The starting design was a nanobody set against an Agenet domain-containing protein from Solanoideae.

Target sequence: MAPIRVTEYNFEQRHQLRMVMISKAIKSIAFKKQQITKEFKKGDEVEVASQEYGFIGSYYKATIVSSTGLYHYRVNYNTLLTDDKSAPLEEVVTAAEVRPVPPDQHEIISENYFRLYDMVDVYANDGWWFGFISGKVGQEYYVYFPTTGDNIAYPSDVLRFHQEWSNGKWIFLPRQGRIFDLH

Starting nanobody sequence: QVQLQESGGGLVQAGGSLRLSCAASGRTSSLIAVGWFRQAPGKEREFVTAIVRRGSTPNYADSVKGRFTISRDNAKNTAYLQMNSLKPEDTAVYYCAGTTSLRPNTLSAYSYWGQGTQVTVSS

Folding the sequences together gives this model.
Amino acid sequence: MAPIRVTEYNFEQRHQLRMVMISKAIKSIAFKKQQITKEFKKGDEVEVASQEYGFIGSYYKATIVSSTGLYHYRVNYNTLLTDDKSAPLEEVVTAAEVRPVPPDQHEIISENYFRLYDMVDVYANDGWWFGFISGKVGQEYYVYFPTTGDNIAYPSDVLRFHQEWSNGKWIFLPRQGRIFDLH
Amino acid sequence: QVQLQESGGGLVQAGGSLRLSCAASGRTSSLIAVGWFRQAPGKEREFVTAIVRRGSTPNYADSVKGRFTISRDNAKNTAYLQMNSLKPEDTAVYYCAGTTSLRPNTLSAYSYWGQGTQVTVSS
């Protein structure tokens, strides 16, 4: 059996990935209006869902330092540093960009293989990046990133199922892909 | 839509230091990383280092680890390459490059390129 090649799984060009998955990606990471679904307090561990161009679709862990103004928080990032690398980065973000840390998925992931088109986050560049399972080769899964256009293989231990935080609760989108061979 | 301009190249004695600058303009917020590549005469262009805008730890080619340091100043949209303990084999044209990809250490991931600046290390 020939391995699945990267070019064979460029779904943006071959399997309507552009039409279906890009549309879903835009809707699932879509315009963040000011949403105040939870009040965070100093010391809370959170994820920042950045709306900065180039980082839409990323989630970086941080700690709440304070509330600032009516709808803003000062956060201290766990993994991002200042330009001179002397200290953890702090910045003021909008409340709409802040969400709780998602629930632990260890049991779910350790018992299940990812399916084609599963929405996942990949741990890369010191944060989580939203993408779609686009293939599998050996023990690695290809992930298509709609915000960067990348299609890259990763081992399962840097993947998590993607969850959306909406109106005070975590939402999984329905799975629709096929199961890969599990031998 | 992103323009990159290198500066700081020149001639230096072995064991010396140089600092290269890469000024970015245009839609710089679209970049995930800025990288440095080099091309010696008769050789392929090779990765030197890159810095991710929202990353903590730069990656370095083995040949430059411990001698070269990448940094950035986000307020000036500028990345820097500090080159210490220079060797004749570091002689090359150095290119600044920009990428929107999550693969900042891969040459083919880079879409925006500066014109290059010559670094010559004499023995």

Residues are numbered sequentially along each chain, without an antibody numbering scheme. All structures and outcomes here were predicted by computation, and none was checked in the laboratory.

The nanobody's CDR2 loop met an acidic patch, where R53 formed a salt bridge with target E52, and R54 with target E52 and E91. In CDR3, L102 lay against the aromatic target residues W129 and F145, while S101 hydrogen-bonded to target D150. CDR1 also reached target W129 through I32, and the framework met the target loop carrying D83 and K85.

The first trial was S56M+T57I, in CDR2. S56 had hydrogen-bonded to target D126 and the backbone of target T79, and T57 had only grazed D126. The pair was expected to hurt badly, so the starting design remained the running best. No reliable binding arrangement emerged. Methionine may have been too bulky for this spot, though isoleucine could share the blame.

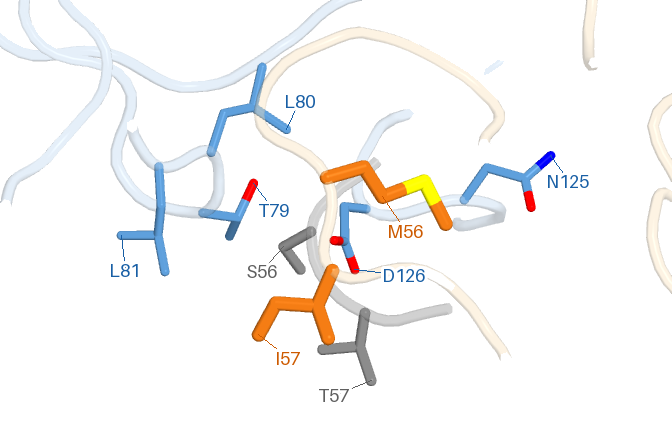
S56M+T57I beside target T79, L80, L81, N125 and D126, with old side chains gray, new ones orange and target residues blue. In every panel, a dashed line is a polar contact in that particular model; only those that persist from model to model count as bonds in the text.

Trial 2 introduced S29D+S101D. S29, in CDR1, had brushed target Y53 and G54, and S101 had its hydrogen bond to target D150. The prediction was that this would hurt greatly, and the nanobody could not be placed with confidence. An aspartate at 101 would face another negative charge, making repulsion a plausible cause.

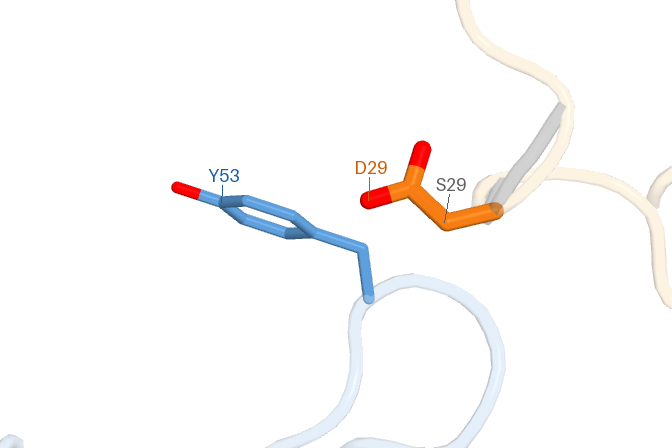
S29D near target Y53, with the variant laid onto the earlier pose.

Trial 3 combined R54T+L102V. Besides its salt bridges, R54 had hydrogen-bonded to target Y77, while L102 had rested on target W129 and F145. These mutations were expected to hurt severely, and they left the pose uncertain. Threonine lacks arginine's charge and reach, and valine is shorter than leucine, so either contact site may have been weakened.

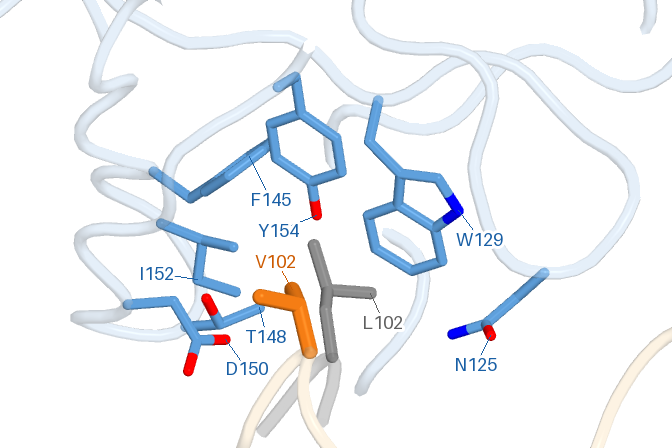
L102V near target W129, F145 and D150, with the variant laid onto the earlier pose.

In trial 4, V52I+L102F enlarged two hydrophobic residues. V52, in CDR2, had touched target N125, and L102 had occupied the aromatic site. A large loss was expected, and no dependable pose was found. Phenylalanine often pairs well with other rings, but its rigid shape may not have fitted here.

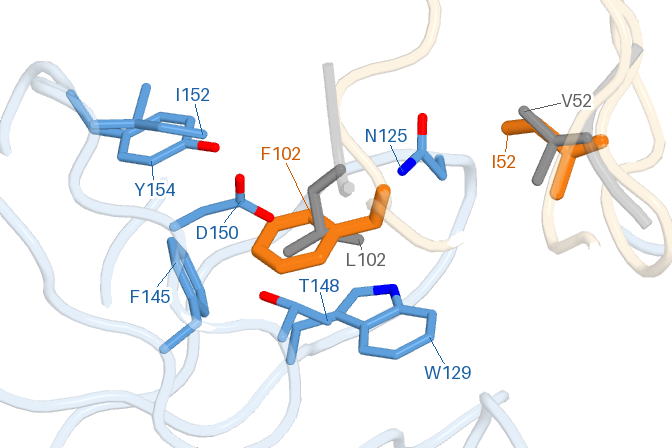
V52I+L102F, with target N125, W129, F145 and D150.

Trial 5 made T106V+S108G at CDR3 positions that had no lasting contact with the target. This pair was expected to help, and it became the running best. Neither new residue engaged the target. Elsewhere, nanobody S29 gained a backbone hydrogen bond with target G54, while R53 and I70 lost hydrogen bonds to target Y53 and K85, respectively. These contacts did not explain the gain, which might have come from a change in the loop's preferred shape.

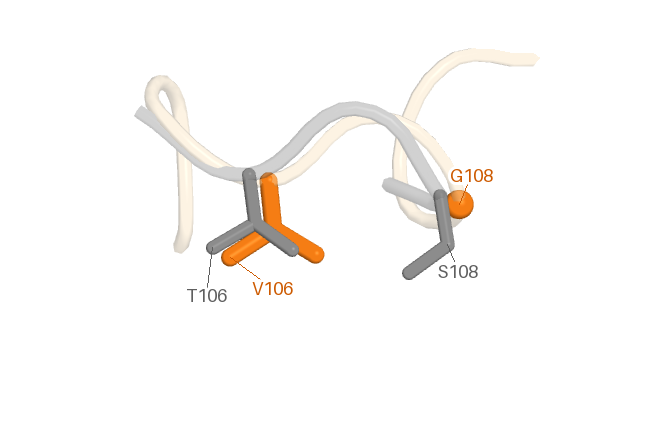
T106V+S108G, with no target residue close enough to be drawn.

With those mutations carried forward, trial 6 added V52L+L102H. V52 now leaned on target F55, and L102 still met target W129 and F145. The combination was expected to hurt badly and gave no trustworthy pose. Histidine's polar ring probably suited the hydrophobic site poorly, although the larger residue at 52 could also have interfered.

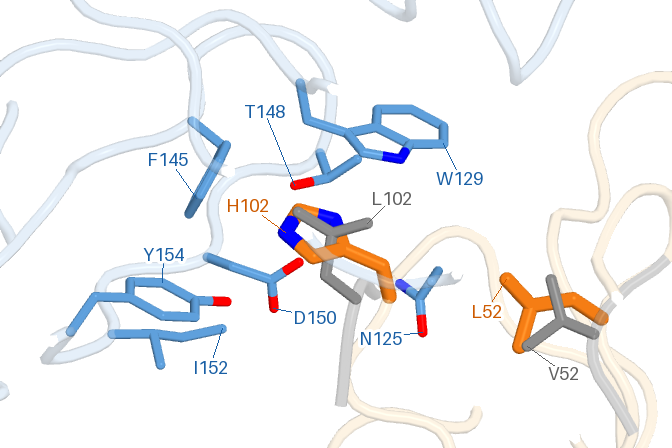
V52L+L102H, with target N125, W129, F145 and D150.

Trial 7 tested I51F+L102Y. I51, in CDR2, had made slight contact with target K85, and L102 had lain on the target's aromatic pair. The prediction was that these would hurt greatly, with the nanobody's placement unresolved. Crowding by either new ring was a possible reason.

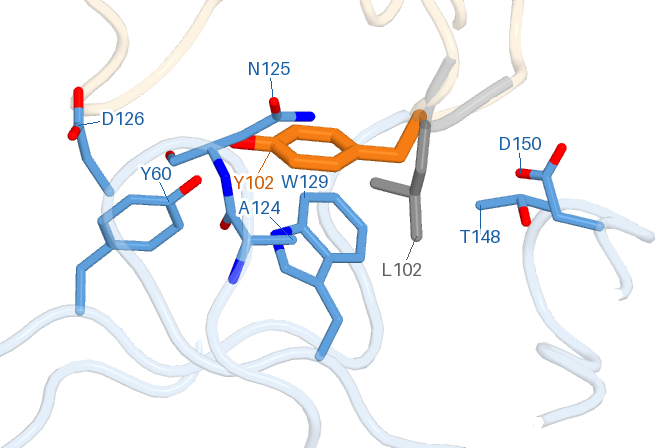
L102Y near target Y60, N125, W129 and D150, with the variant laid onto the earlier pose.

Trial 8 paired R53K+L102T. R53 had bridged to target E52 and lain against target F55, while L102 had covered target W129 and F145. This too was expected to hurt severely, and no convincing complex formed. Lysine keeps the charge but lacks arginine's flat tip, and threonine offers little hydrophobic surface. Taken together, the replacements of L102 suggested a need for leucine's particular shape, though each came with a CDR2 mutation.

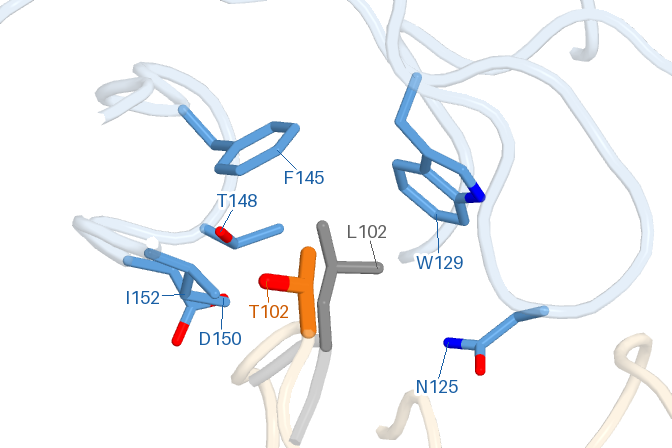
L102T near target W129, F145 and I152, with the variant laid onto the earlier pose.

Trial 9, T100V+V106T, changed CDR3 and restored the original residue at 106. T100 had skimmed target T148, and V106 had made no steady contact. The pair was expected to hurt by a wide margin. V100 still skimmed T148 and T106 stayed clear of the target, so the contacts offered no explanation, and the loss could not be assigned to either position.

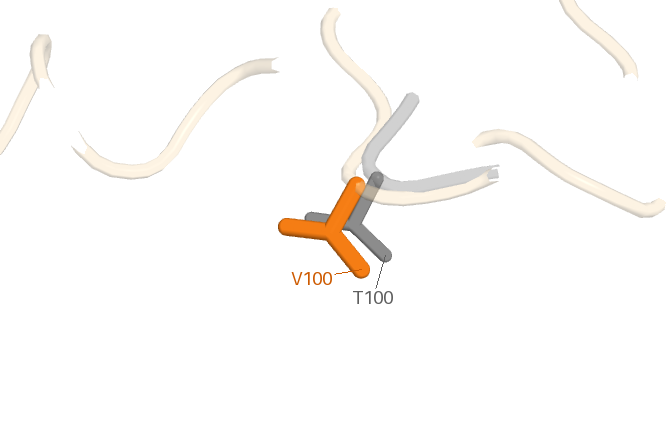
T100V, with no target residue close enough to be drawn.

Trial 10 brought S101Q+R103G into CDR3. S101 had hydrogen-bonded to target D150, and R103 had formed a salt bridge with D150 while resting on target I152. A large loss was expected. The nanobody shifted, leaving Q101 in faint contact with target G54, I56, T147 and T148, and G103 with a backbone hydrogen bond to target N125. Nanobody I32 also left target W129. Losing the hold on D150 and I152 together probably let the binder slide.

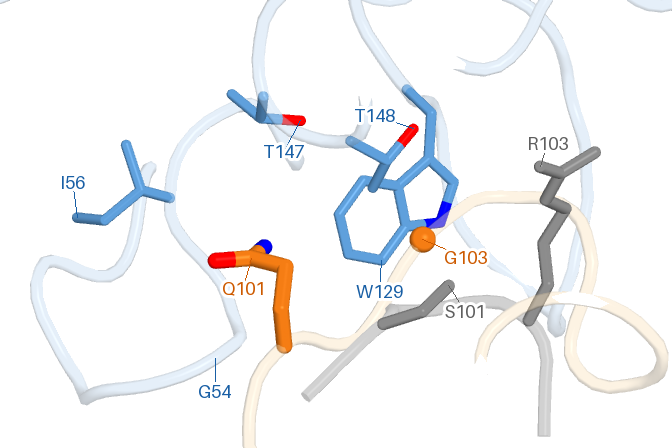
S101Q+R103G near target G54, I56, W129, T147 and T148, with the old binder laid onto the new pose.

Trial 11 was S56G+R103L. S56 had hydrogen-bonded to target T79, L81 and D126, and R103 had engaged target D150 and I152. These mutations were expected to help greatly, and both joined the running best. G56 made backbone hydrogen bonds to target K85 and D126, and L103 kept the I152 contact without the salt bridge. Nanobody S29, I32 and I51 settled against target Y53, F55 and K85, respectively, although R54 lost its bridge to target E52. Glycine may have let CDR2 sit more snugly, and leucine plausibly suited the nonpolar I152, but their contributions could not be separated.

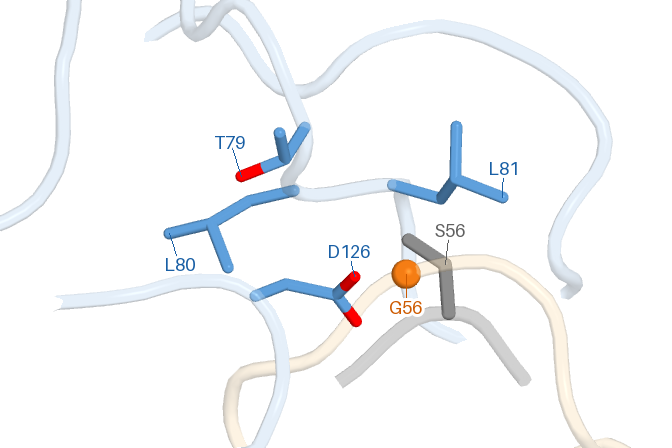
S56G beside target T79, L80, L81 and D126.

Building on that design, trial 12 tried P58N+P104L. P58, in CDR2, had pressed against target K85, and P104, in CDR3, against target N125. The mutations were expected to hurt, though less drastically than the earlier setbacks. L104 kept its contact, but N58 only grazed K85. Nanobody T57 gained hydrogen bonds to target D126, while I51 and G55 lost their hold on K85. Removing the rigid prolines may have loosened the loops.

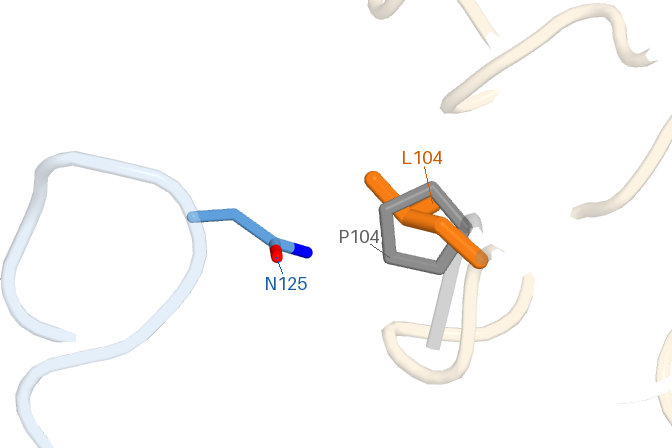
P104L next to target N125.

Trial 13 made I51T+L103N, putting polar side chains where I51 had met target K85 and L103 had met target I152. The pair was expected to hurt badly. T51 hydrogen-bonded to K85, but N103 scarcely reached I152, and nanobody I32 lost target F55. R54 regained its bridge to target E52 as framework R72 lost one to target D83. The new polar contacts apparently could not make up for the lost packing.

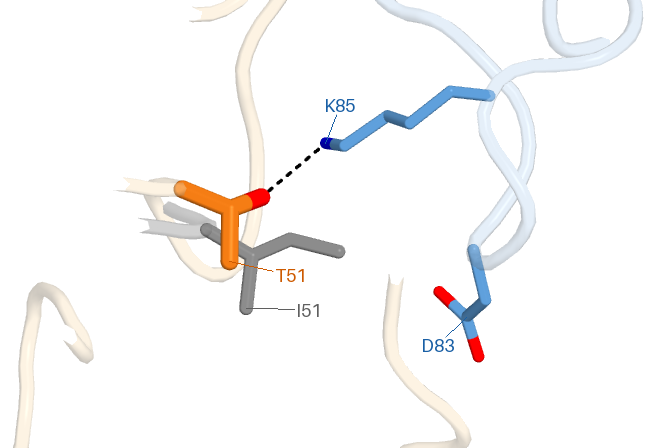
I51T near target D83 and K85.

Trial 14 introduced L31I+G55E. L31, in CDR1, had brushed target F55, while G55, in CDR2, had used its backbone to hydrogen-bond with target L81 and K85. The prediction was that this would hurt greatly, and no reliable pose remained. Glutamate may have crowded this close backbone contact and brought a negative charge near target D126.

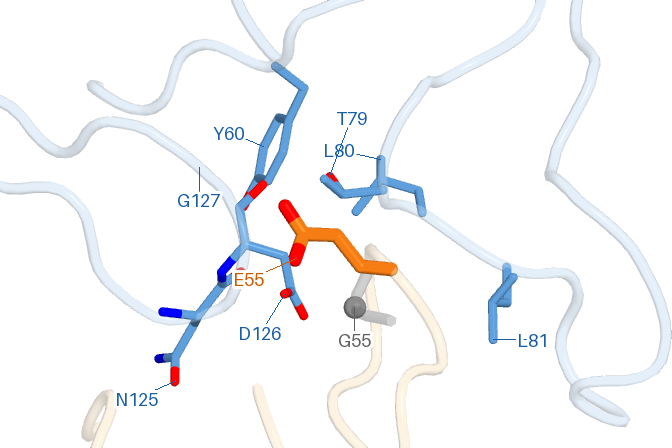
G55E near target T79, L80, L81 and D126, with the variant laid onto the earlier pose.

Trial 15 tested R54Y+S101W. R54 had bridged to target E91 and hydrogen-bonded to target Y77, and S101 had bonded to target D150. A severe loss was expected, and the binding arrangement became uncertain. Tyrosine, like threonine earlier, cannot form a salt bridge, and tryptophan was probably too large for serine's place.

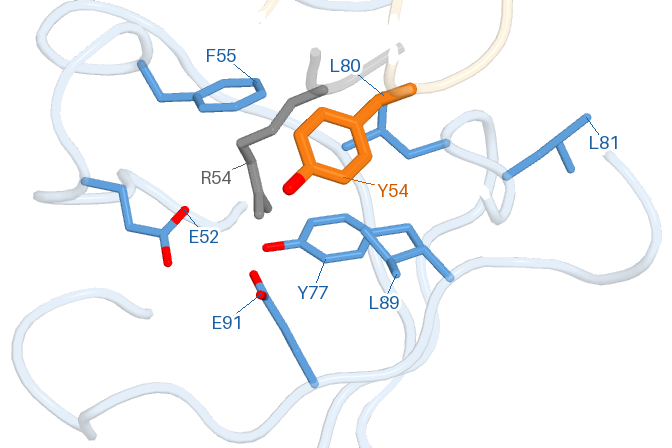
R54Y among target E52, F55, Y77 and E91.

The best design overall was that of trial 11, carrying S56G+R103L+T106V+S108G. It had a confidently modelled interface and was expected to bind far better than the start.

Final nanobody sequence: QVQLQESGGGLVQAGGSLRLSCAASGRTSSLIAVGWFRQAPGKEREFVTAIVRRGGTPNYADSVKGRFTISRDNAKNTAYLQMNSLKPEDTAVYYCAGTTSLLPNVLGAYSYWGQGTQVTVSS

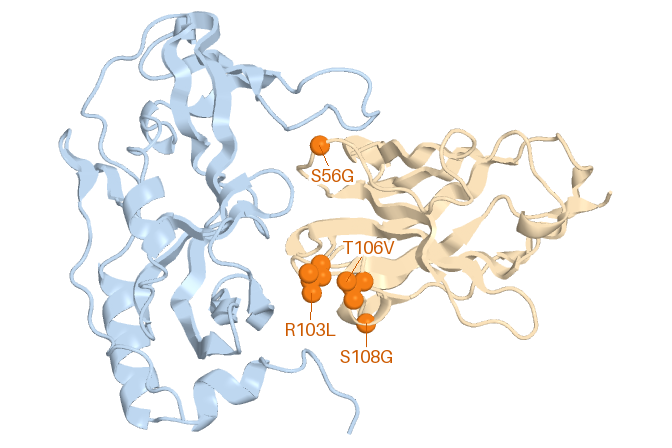
The final complex, with the target pale blue, the nanobody pale orange and the side chains that differ from the start as orange spheres.

Because mutations always came in pairs, the preferences at single positions remain inferences. In CDR2, the predictions favor arginines at 53 and 54 facing target E52, F55, Y77 and E91, and glycines at 55 and 56, whose backbones meet target L81, K85 and D126. In CDR3, they favor a small, uncharged hydrogen-bonding residue at 101 for target D150, leucine at 102 for target W129 and F145, and a hydrophobic side chain at 103 for target I152. Nonpolar I32, I51 and V52 and the prolines at 58 and 104 support these contacts, framework R72 and N74 hold target D83, and V106 with G108 is favored away from the interface. The predictions argue against bulk at 55, 56 or 101, acidic side chains near target D126 or D150, rings or shorter residues at 102, and trading hydrophobic packing for polar contacts.